# Designing a minibinder for a Ruminiclostridium cofactor biosynthesis protein

The starting design is a helical minibinder of 76 residues that rests its first and fourth helices against a dinitrogenase iron-molybdenum cofactor biosynthesis domain-containing protein from Ruminiclostridium. Every structure and outcome here is a computer prediction of binding, not a measurement.

Target sequence: MGQRVAVASSDGVNIDLHFARASSFYIYDINEDGFEYIENRKQRAANKHDEDGFAGTLKLIEDCRSIIVGQIGMGALSFVNKKGFRVFEAPYSVSEVLKKFVEKNILKEG

Starting design: DEEEDARRMRRLYRLINAALFDDNKELSDEVLEAIFEFLKRKMGISGEEVKAIRAKYSSPDALARYLNDAFNKLMQ

Folding the sequences together gives this model.
């Protein structure tokens, strides 16, 4: 069964956004056979480095199980994990990272 | 102390993620030792459990996937 993933990207090509400032997420469904682009979700710049800002960002992507960002600070990382999301720091090409998710079955939990 | 642990966790987490996503990066034996010493201290797993984990996730990809999941859970 697939999982929905949010990718923090300004342009849909590179995973270039820090979680705390991410204003744009590209949403994908990923399963063992591949990945499918769903939509781009945007918000006002989330440049508050506190729990209210983090919670707002998570609400934008609340249907996602996993979050892929270019960078994330320890405070945000702890907050996001406590909310039950899986987080990956992968400042690379969106397409290459998504291929790795499929090829290496990264979302498999057990 | 907590601040030092946080910095070390962040560094190890980045190395684990690099091993997943960058073909030119892999976890050396030295880095793996550092990761498992950290996990033994923070999660209370034993040396026997480390052996079992390494046997079960014997390929580099499987091990890196396990370690990423373990670090995410540790931060919950």
């Amino acid at each position: 069964m697939g999982q929905r993933v949010a990718v923090a990207s300004s342009d849909g090509v590179n995973i270039d956004l820090h979680f705390a400032r991410a204003s744009s997420f590209y949403i994908y469904d990923i399963n063992e056979d591949g990945f499918e682009y769903i939509e781009n979700r945007k918000q006002r710049a989330a440049n508050k480095h506190d729990e209210d800002g983090f919670a707002g960002t998570l609400k934008l992507i609340e249907d996602c199980r996993s979050i892929i960002v270019g960078q994330i600070g320890m405070g945000a990382l702890s907050f996001v994990n406590k909310k039950g999301f899986r987080v990956f720091e992968a400042p690379y090409s969106v397409s290459e990272v998504l291929k790795k998710f499929v090829e290496k079955n990264i979302l498999k939990e057990g | 102390d907590e601040e030092e642990d946080a910095r070390r966790m962040r560094r190890l987490y980045r190395l684990i993620n690099a091993a997943l996503f960058d073909d030119n990066k892999e976890l050396s034996d030295e880095v793996l030792e550092a990761i498992f010493e950290f996990l033994k201290r923070k999660m209370g797993i034993s040396g026997e459990e480390v052996k079992a984990i390494r046997a079960k996730y014997s390929s580099p990809d499987a091990l890196a996937r396990y370690l990423n999941d373990a670090f995410n859970k540790l931060m919950q």

Binder L20 and F21, at the end of helix 1, meet a largely hydrophobic target patch that includes F88, Y92, F101 and I106. Earlier in that helix, M9, R10 and Y13 lie along target M74 and L77. Helix 4 runs past target K104, R86 and N81.

## 1. M9L

Problem: Binder M9 rests against target M74. What happens with leucine there?

Solution: Predicted binding is essentially unchanged, and the starting design remains the working design. L9 also meets M74, so either greasy side chain seems adequate.

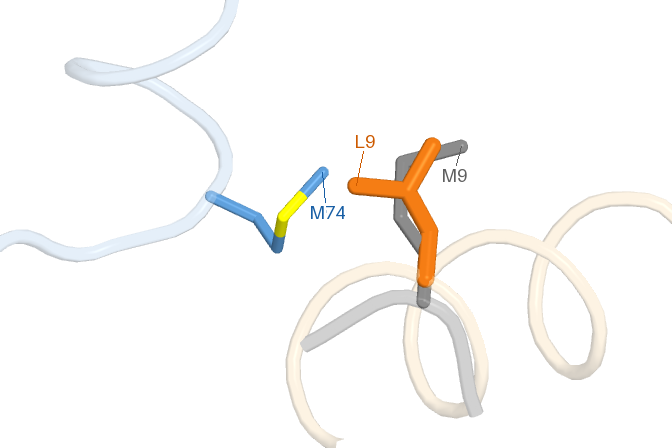
M9L beside target M74, with the old side chain in gray, the new one in orange and the target in blue. Dashes in these pictures mark polar contacts in a single prediction; the text goes by what most predictions agree on, which may be fewer bonds.

## 2. A19P

Problem: The backbone of binder A19 hydrogen-bonds to target K104. How does proline fare here?

Solution: The variant is predicted to bind more weakly and is set aside. The hydrogen bond survives, and binder D23 gains a salt bridge to K104, so the contacts do not explain the loss. Proline may strain the end of helix 1.

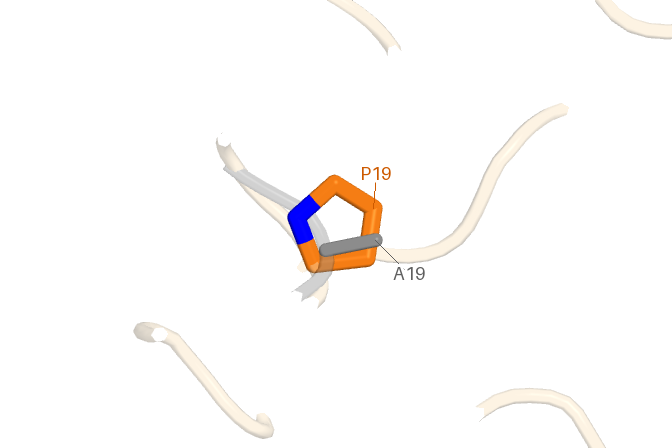
A19P, with no target residue near enough to show.

## 3. R65E

Problem: Binder R65, in helix 4, touches target I106 and hydrogen-bonds to the backbone of target K104. What does reversing its charge do?

Solution: This replacement is expected to reduce affinity, so R65 stays. E65 still touches I106 and pairs with target R86, but cannot donate the backbone hydrogen bond. Binder A19 also loses its bond to K104, and L20 parts from I106. The new salt bridge apparently cannot make up for this loosening.

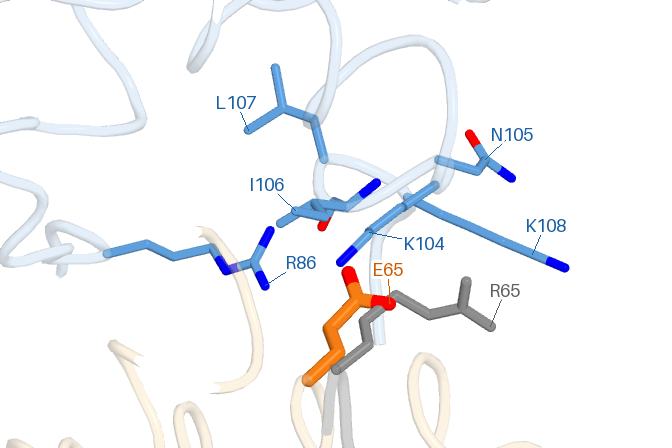
R65E near target R86, K104, I106 and K108.

## 4. E26P

Problem: Binder E26 lies in a loop and has no lasting contact with the target. What is the effect of proline?

Solution: E26P is predicted to stabilize the complex and joins the working design. P26 stays clear of the target too, while binder D23 gains a salt bridge to target K104 and M9 slips off target M74. Proline restricts the backbone and may steady the loop following L20 and F21. The bridge alone is an unlikely explanation, since A19P also forms it.

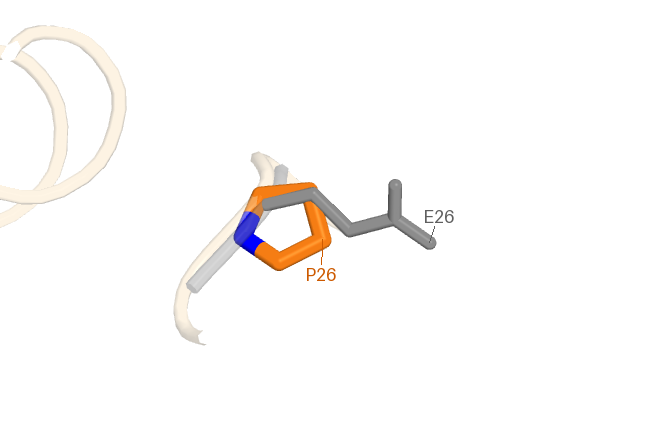
E26P, with no target residue within drawing distance.

## 5. L20Y

Problem: Binder L20 nestles against target F88 and I106, its backbone bonded to target K104. How does tyrosine compare?

Solution: The variant is predicted to bind far more weakly, and leucine is retained. Y20 keeps I106 and K104 but loses F88. Binder R65 shifts from K104 and I106 to target K108, and binder N72 loses its bond to the target V87 backbone. The larger ring probably fits poorly and disturbs helix 4.

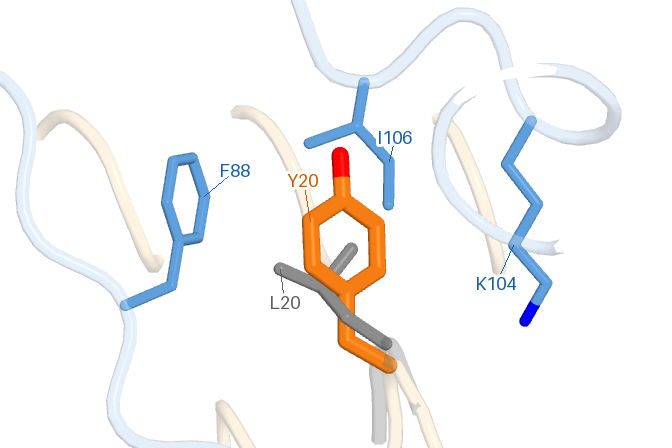
L20Y among target F88, K104 and I106.

## 6. A18L

Problem: Binder A18 only grazes target Y92. What comes of replacing it with leucine?

Solution: A18L is predicted to destabilize the complex and is dropped. L18 does make fuller contact with Y92, so the contacts give no clear cause. Its branched side chain may sit awkwardly against the ring.

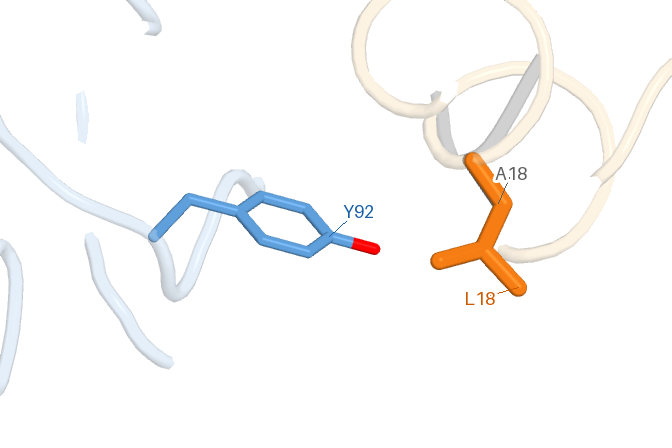
A18L next to target Y92.

## 7. A18M

Problem: What does methionine do in place of the same alanine, at the edge of target Y92?

Solution: Affinity is expected to stay about level, and A18 remains. M18 hardly reaches Y92, and binder D22 loses touch with that ring. Unbranched, flexible methionine can perhaps bend aside where leucine cannot.

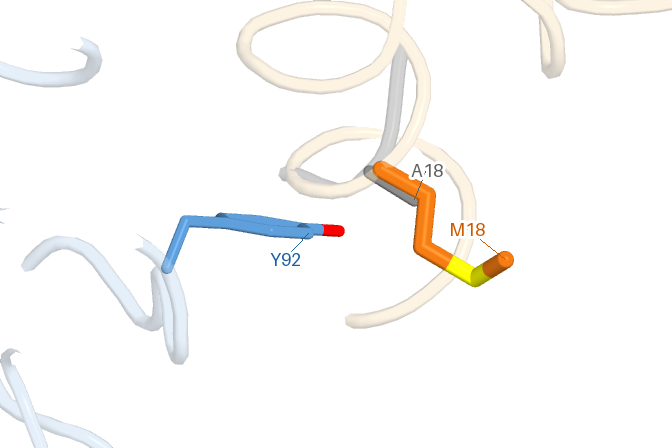
A18M next to target Y92.

## 8. F21M

Problem: Binder F21 sits in a pocket formed by target F88, A90, Y92, V97, F101 and I106. How does methionine serve there?

Solution: A large reduction in affinity is expected, so the working design keeps F21. M21 misses F88 and V97, while binder L20 comes away from F88 and D22 from Y92. Methionine is hydrophobic, but seems too slender to fill the space of a flat aromatic ring.

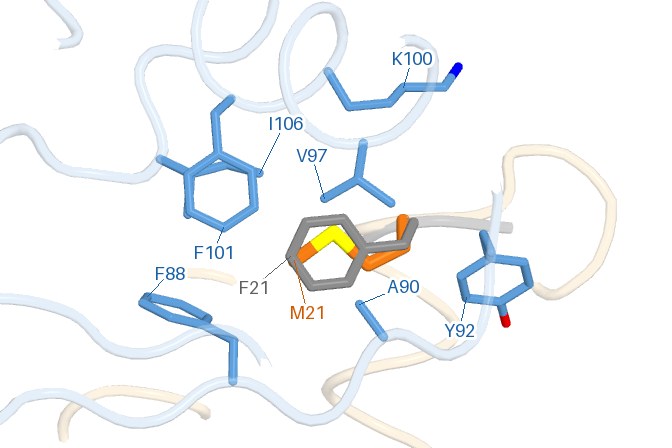
F21M surrounded by target F88, A90, Y92, V97, F101 and I106.

## 9. Y13Q/F21L/D23A

Problem: Binder Y13 touches target L77 and hydrogen-bonds to the target V87 backbone, F21 occupies the pocket, and D23 pairs with target K100 and K104. What follows when they become glutamine, leucine and alanine?

Solution: The combination is predicted to destabilize the complex severely and is discarded. No reliable binding arrangement emerges. Losing aromatic rings and a negative charge could all matter, and the effect cannot be assigned to any one replacement.

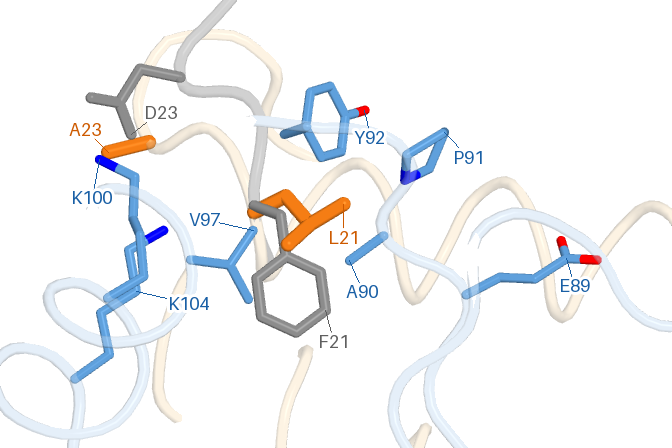
F21L and D23A overlaid on the working design's pose, near target Y92, V97, K100 and K104.

## 10. F21Y

Problem: Binder F21 presses its ring against target F88, F101 and their neighbors. What does tyrosine's added hydroxyl change?

Solution: Much weaker binding is predicted, and F21 stays. The variant cannot be placed on the target with confidence. A hydroxyl needs both room and a hydrogen-bond partner, and this pocket may offer neither.

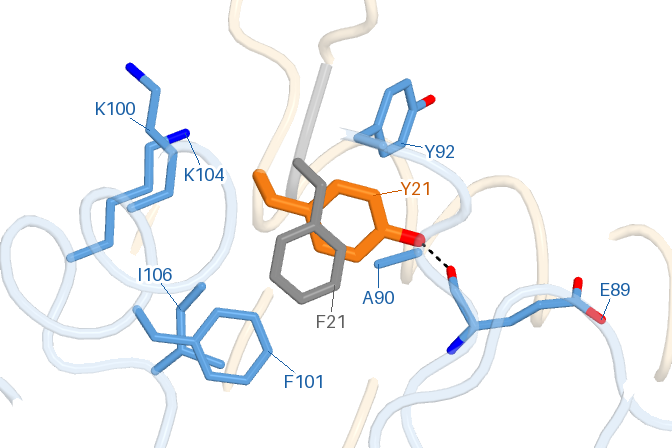
F21Y near target A90, Y92, F101 and I106.

## 11. A19M

Problem: In the working design, binder A19 just brushes target K104. How does methionine behave here?

Solution: The replacement is expected to reduce affinity and is not kept. M19 bonds to K104 through its backbone, and binder F21 reaches target K100, but binder N72 no longer rests against target N81. The long side chain finds no target partner and may crowd the binder's own structure.

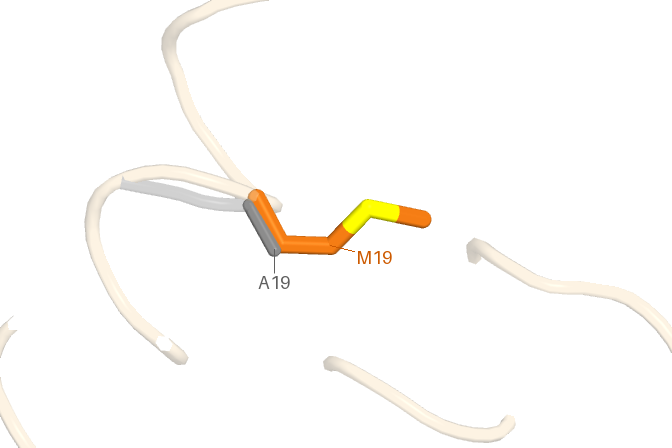
A19M, with no target residue close enough to appear.

## 12. A19S

Problem: And what of serine in place of A19, again on the fringe of target K104?

Solution: The complex is predicted to be about as stable as before, so alanine is left in place. S19 makes the backbone bond to K104, binder F21 reaches target K100, and binder D69 pairs with target R86. Alongside proline and methionine, this suggests that position 19 suits a small residue that leaves the backbone undisturbed.

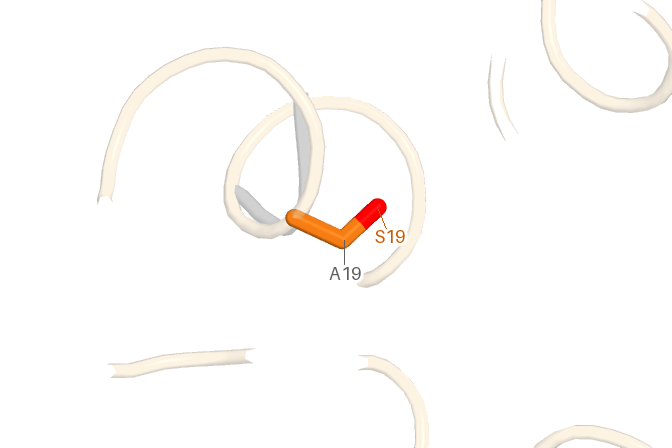
A19S, shown without target residues because none is close.

## 13. M75A

Problem: Binder M75, at the end of helix 4, lies against target L77 and N81. What results from trimming it to alanine?

Solution: This variant is predicted to bind more tightly and becomes the working design. A75 keeps L77, touches target S78 and hydrogen-bonds to it through the backbone. Binder Y13 gains contact with target E89, though binder R14 loses its salt bridge there and D22 leaves target Y92. The shorter side chain may let the helix end settle closer.

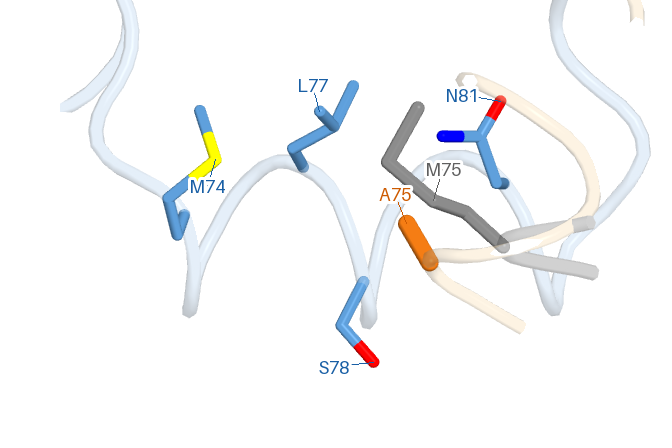
M75A beside target M74, L77, S78 and N81.

## 14. L20P

Problem: Binder L20 meets target F88 and I106 with its side chain and target K104 with its backbone. What does proline do here?

Solution: L20P is expected to reduce affinity sharply and is left behind. The modelled complex has no dependable arrangement. Proline probably both shortens the hydrophobic reach and distorts the turn that presents F21.

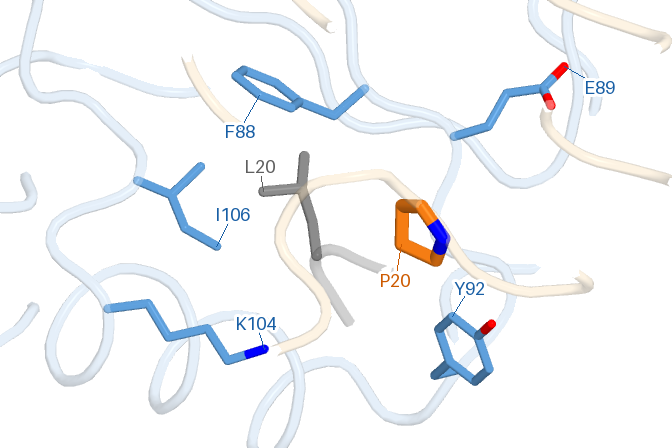
L20P superimposed on the working design's pose, near target F88, K104 and I106.

## 15. A6R

Problem: Binder A6, early in helix 1, makes no consistent target contact. What does arginine do there?

Solution: The replacement is expected to enhance affinity and is carried forward. R6 merely skims target M74, and binder R65 loses its bond to the target K104 backbone, so the contacts leave the gain unexplained. Arginine might steady the helix by pairing with the binder's nearby acidic residues.

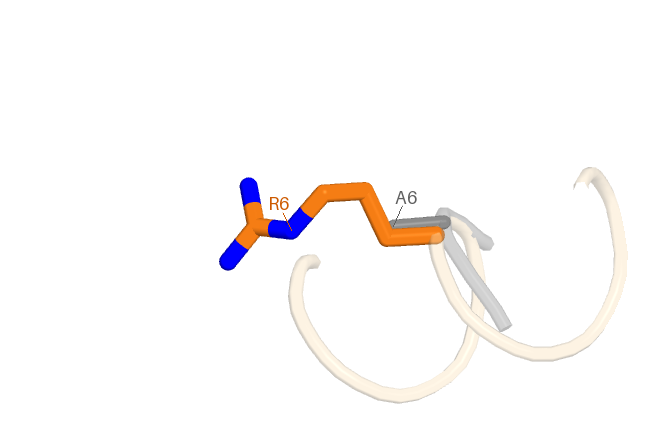
A6R, with no target residue near enough to include.

## 16. M9I/R10L/Y13F

Problem: Binder M9 and R10 now both touch target M74, while Y13 meets target L77 and E89 and bonds to the V87 backbone. How do isoleucine, leucine and phenylalanine fare in their places?

Solution: Together they are predicted to stabilize the complex, and all enter the working design. I9 and L10 cover M74, joined by binder R6. F13 gives up the hydrogen bond and lies against L77 and V87. Binder R14 gains contact with E89 and a bond to the target I72 backbone, while binder A19, N72 and A75 each lose some contact. A more hydrophobic face plausibly suits this greasy stretch, but no single replacement can be credited.

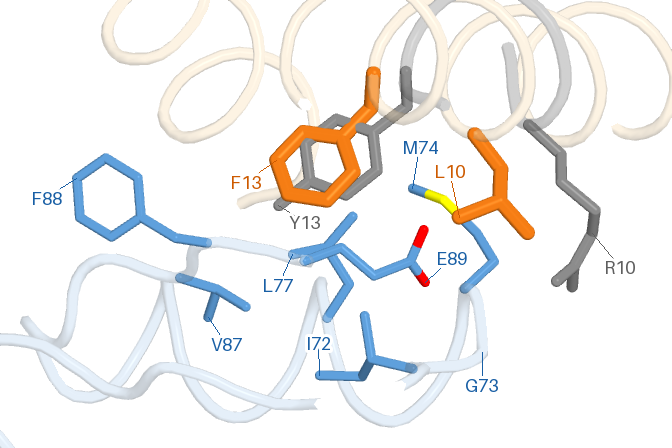
Y13F and R10L near target I72, M74, L77 and V87.

## 17. F21E

Problem: Binder F21 still occupies its pocket, touching target K100 as well. What happens with glutamate?

Solution: The variant is predicted to bind far more weakly and is not adopted. It yields no trustworthy placement on the target. Burying a charge among hydrophobic residues is probably too costly, even with a lysine nearby.

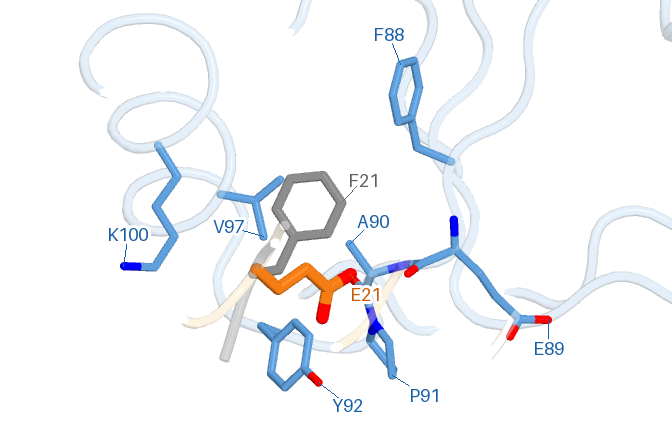
F21E laid over the working design's pose, near target F88, Y92, V97 and K100.

## What the predictions favor

The best design carries A6R/M9I/R10L/Y13F/E26P/M75A. It is predicted to bind far more tightly than the starting design, with a confidently modelled interface.

Final design: DEEEDRRRILRLFRLINAALFDDNKPLSDEVLEAIFEFLKRKMGISGEEVKAIRAKYSSPDALARYLNDAFNKLAQ

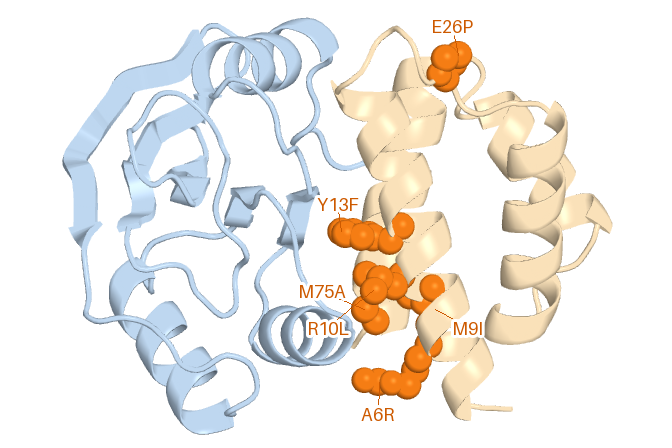
The whole final complex, with the target in pale blue, the binder in pale orange and side chains that differ from the start as orange spheres.

Above all, the predictions favor phenylalanine at binder position 21, in the pocket lined by target F88, A90, Y92, V97, F101 and I106, and leucine beside it at position 20. They also favor a hydrophobic face at binder positions 9, 10 and 13, taken as a group, over target M74, L77 and V87.

Polar contacts border these patches. Binder R14 and N17 engage target E89, D23 and D61 pair with target K104, and D69 pairs with target R86, though none of these is tested alone. Arginine is preferred to glutamate at binder position 65. At the margins, the predictions favor arginine at 6, proline in the loop at 26, alanine at 75 and a small residue at 19.

They weigh against slimmer, hydroxyl-bearing or charged side chains at 21, tyrosine or proline at 20, proline or methionine at 19, and leucine at 18.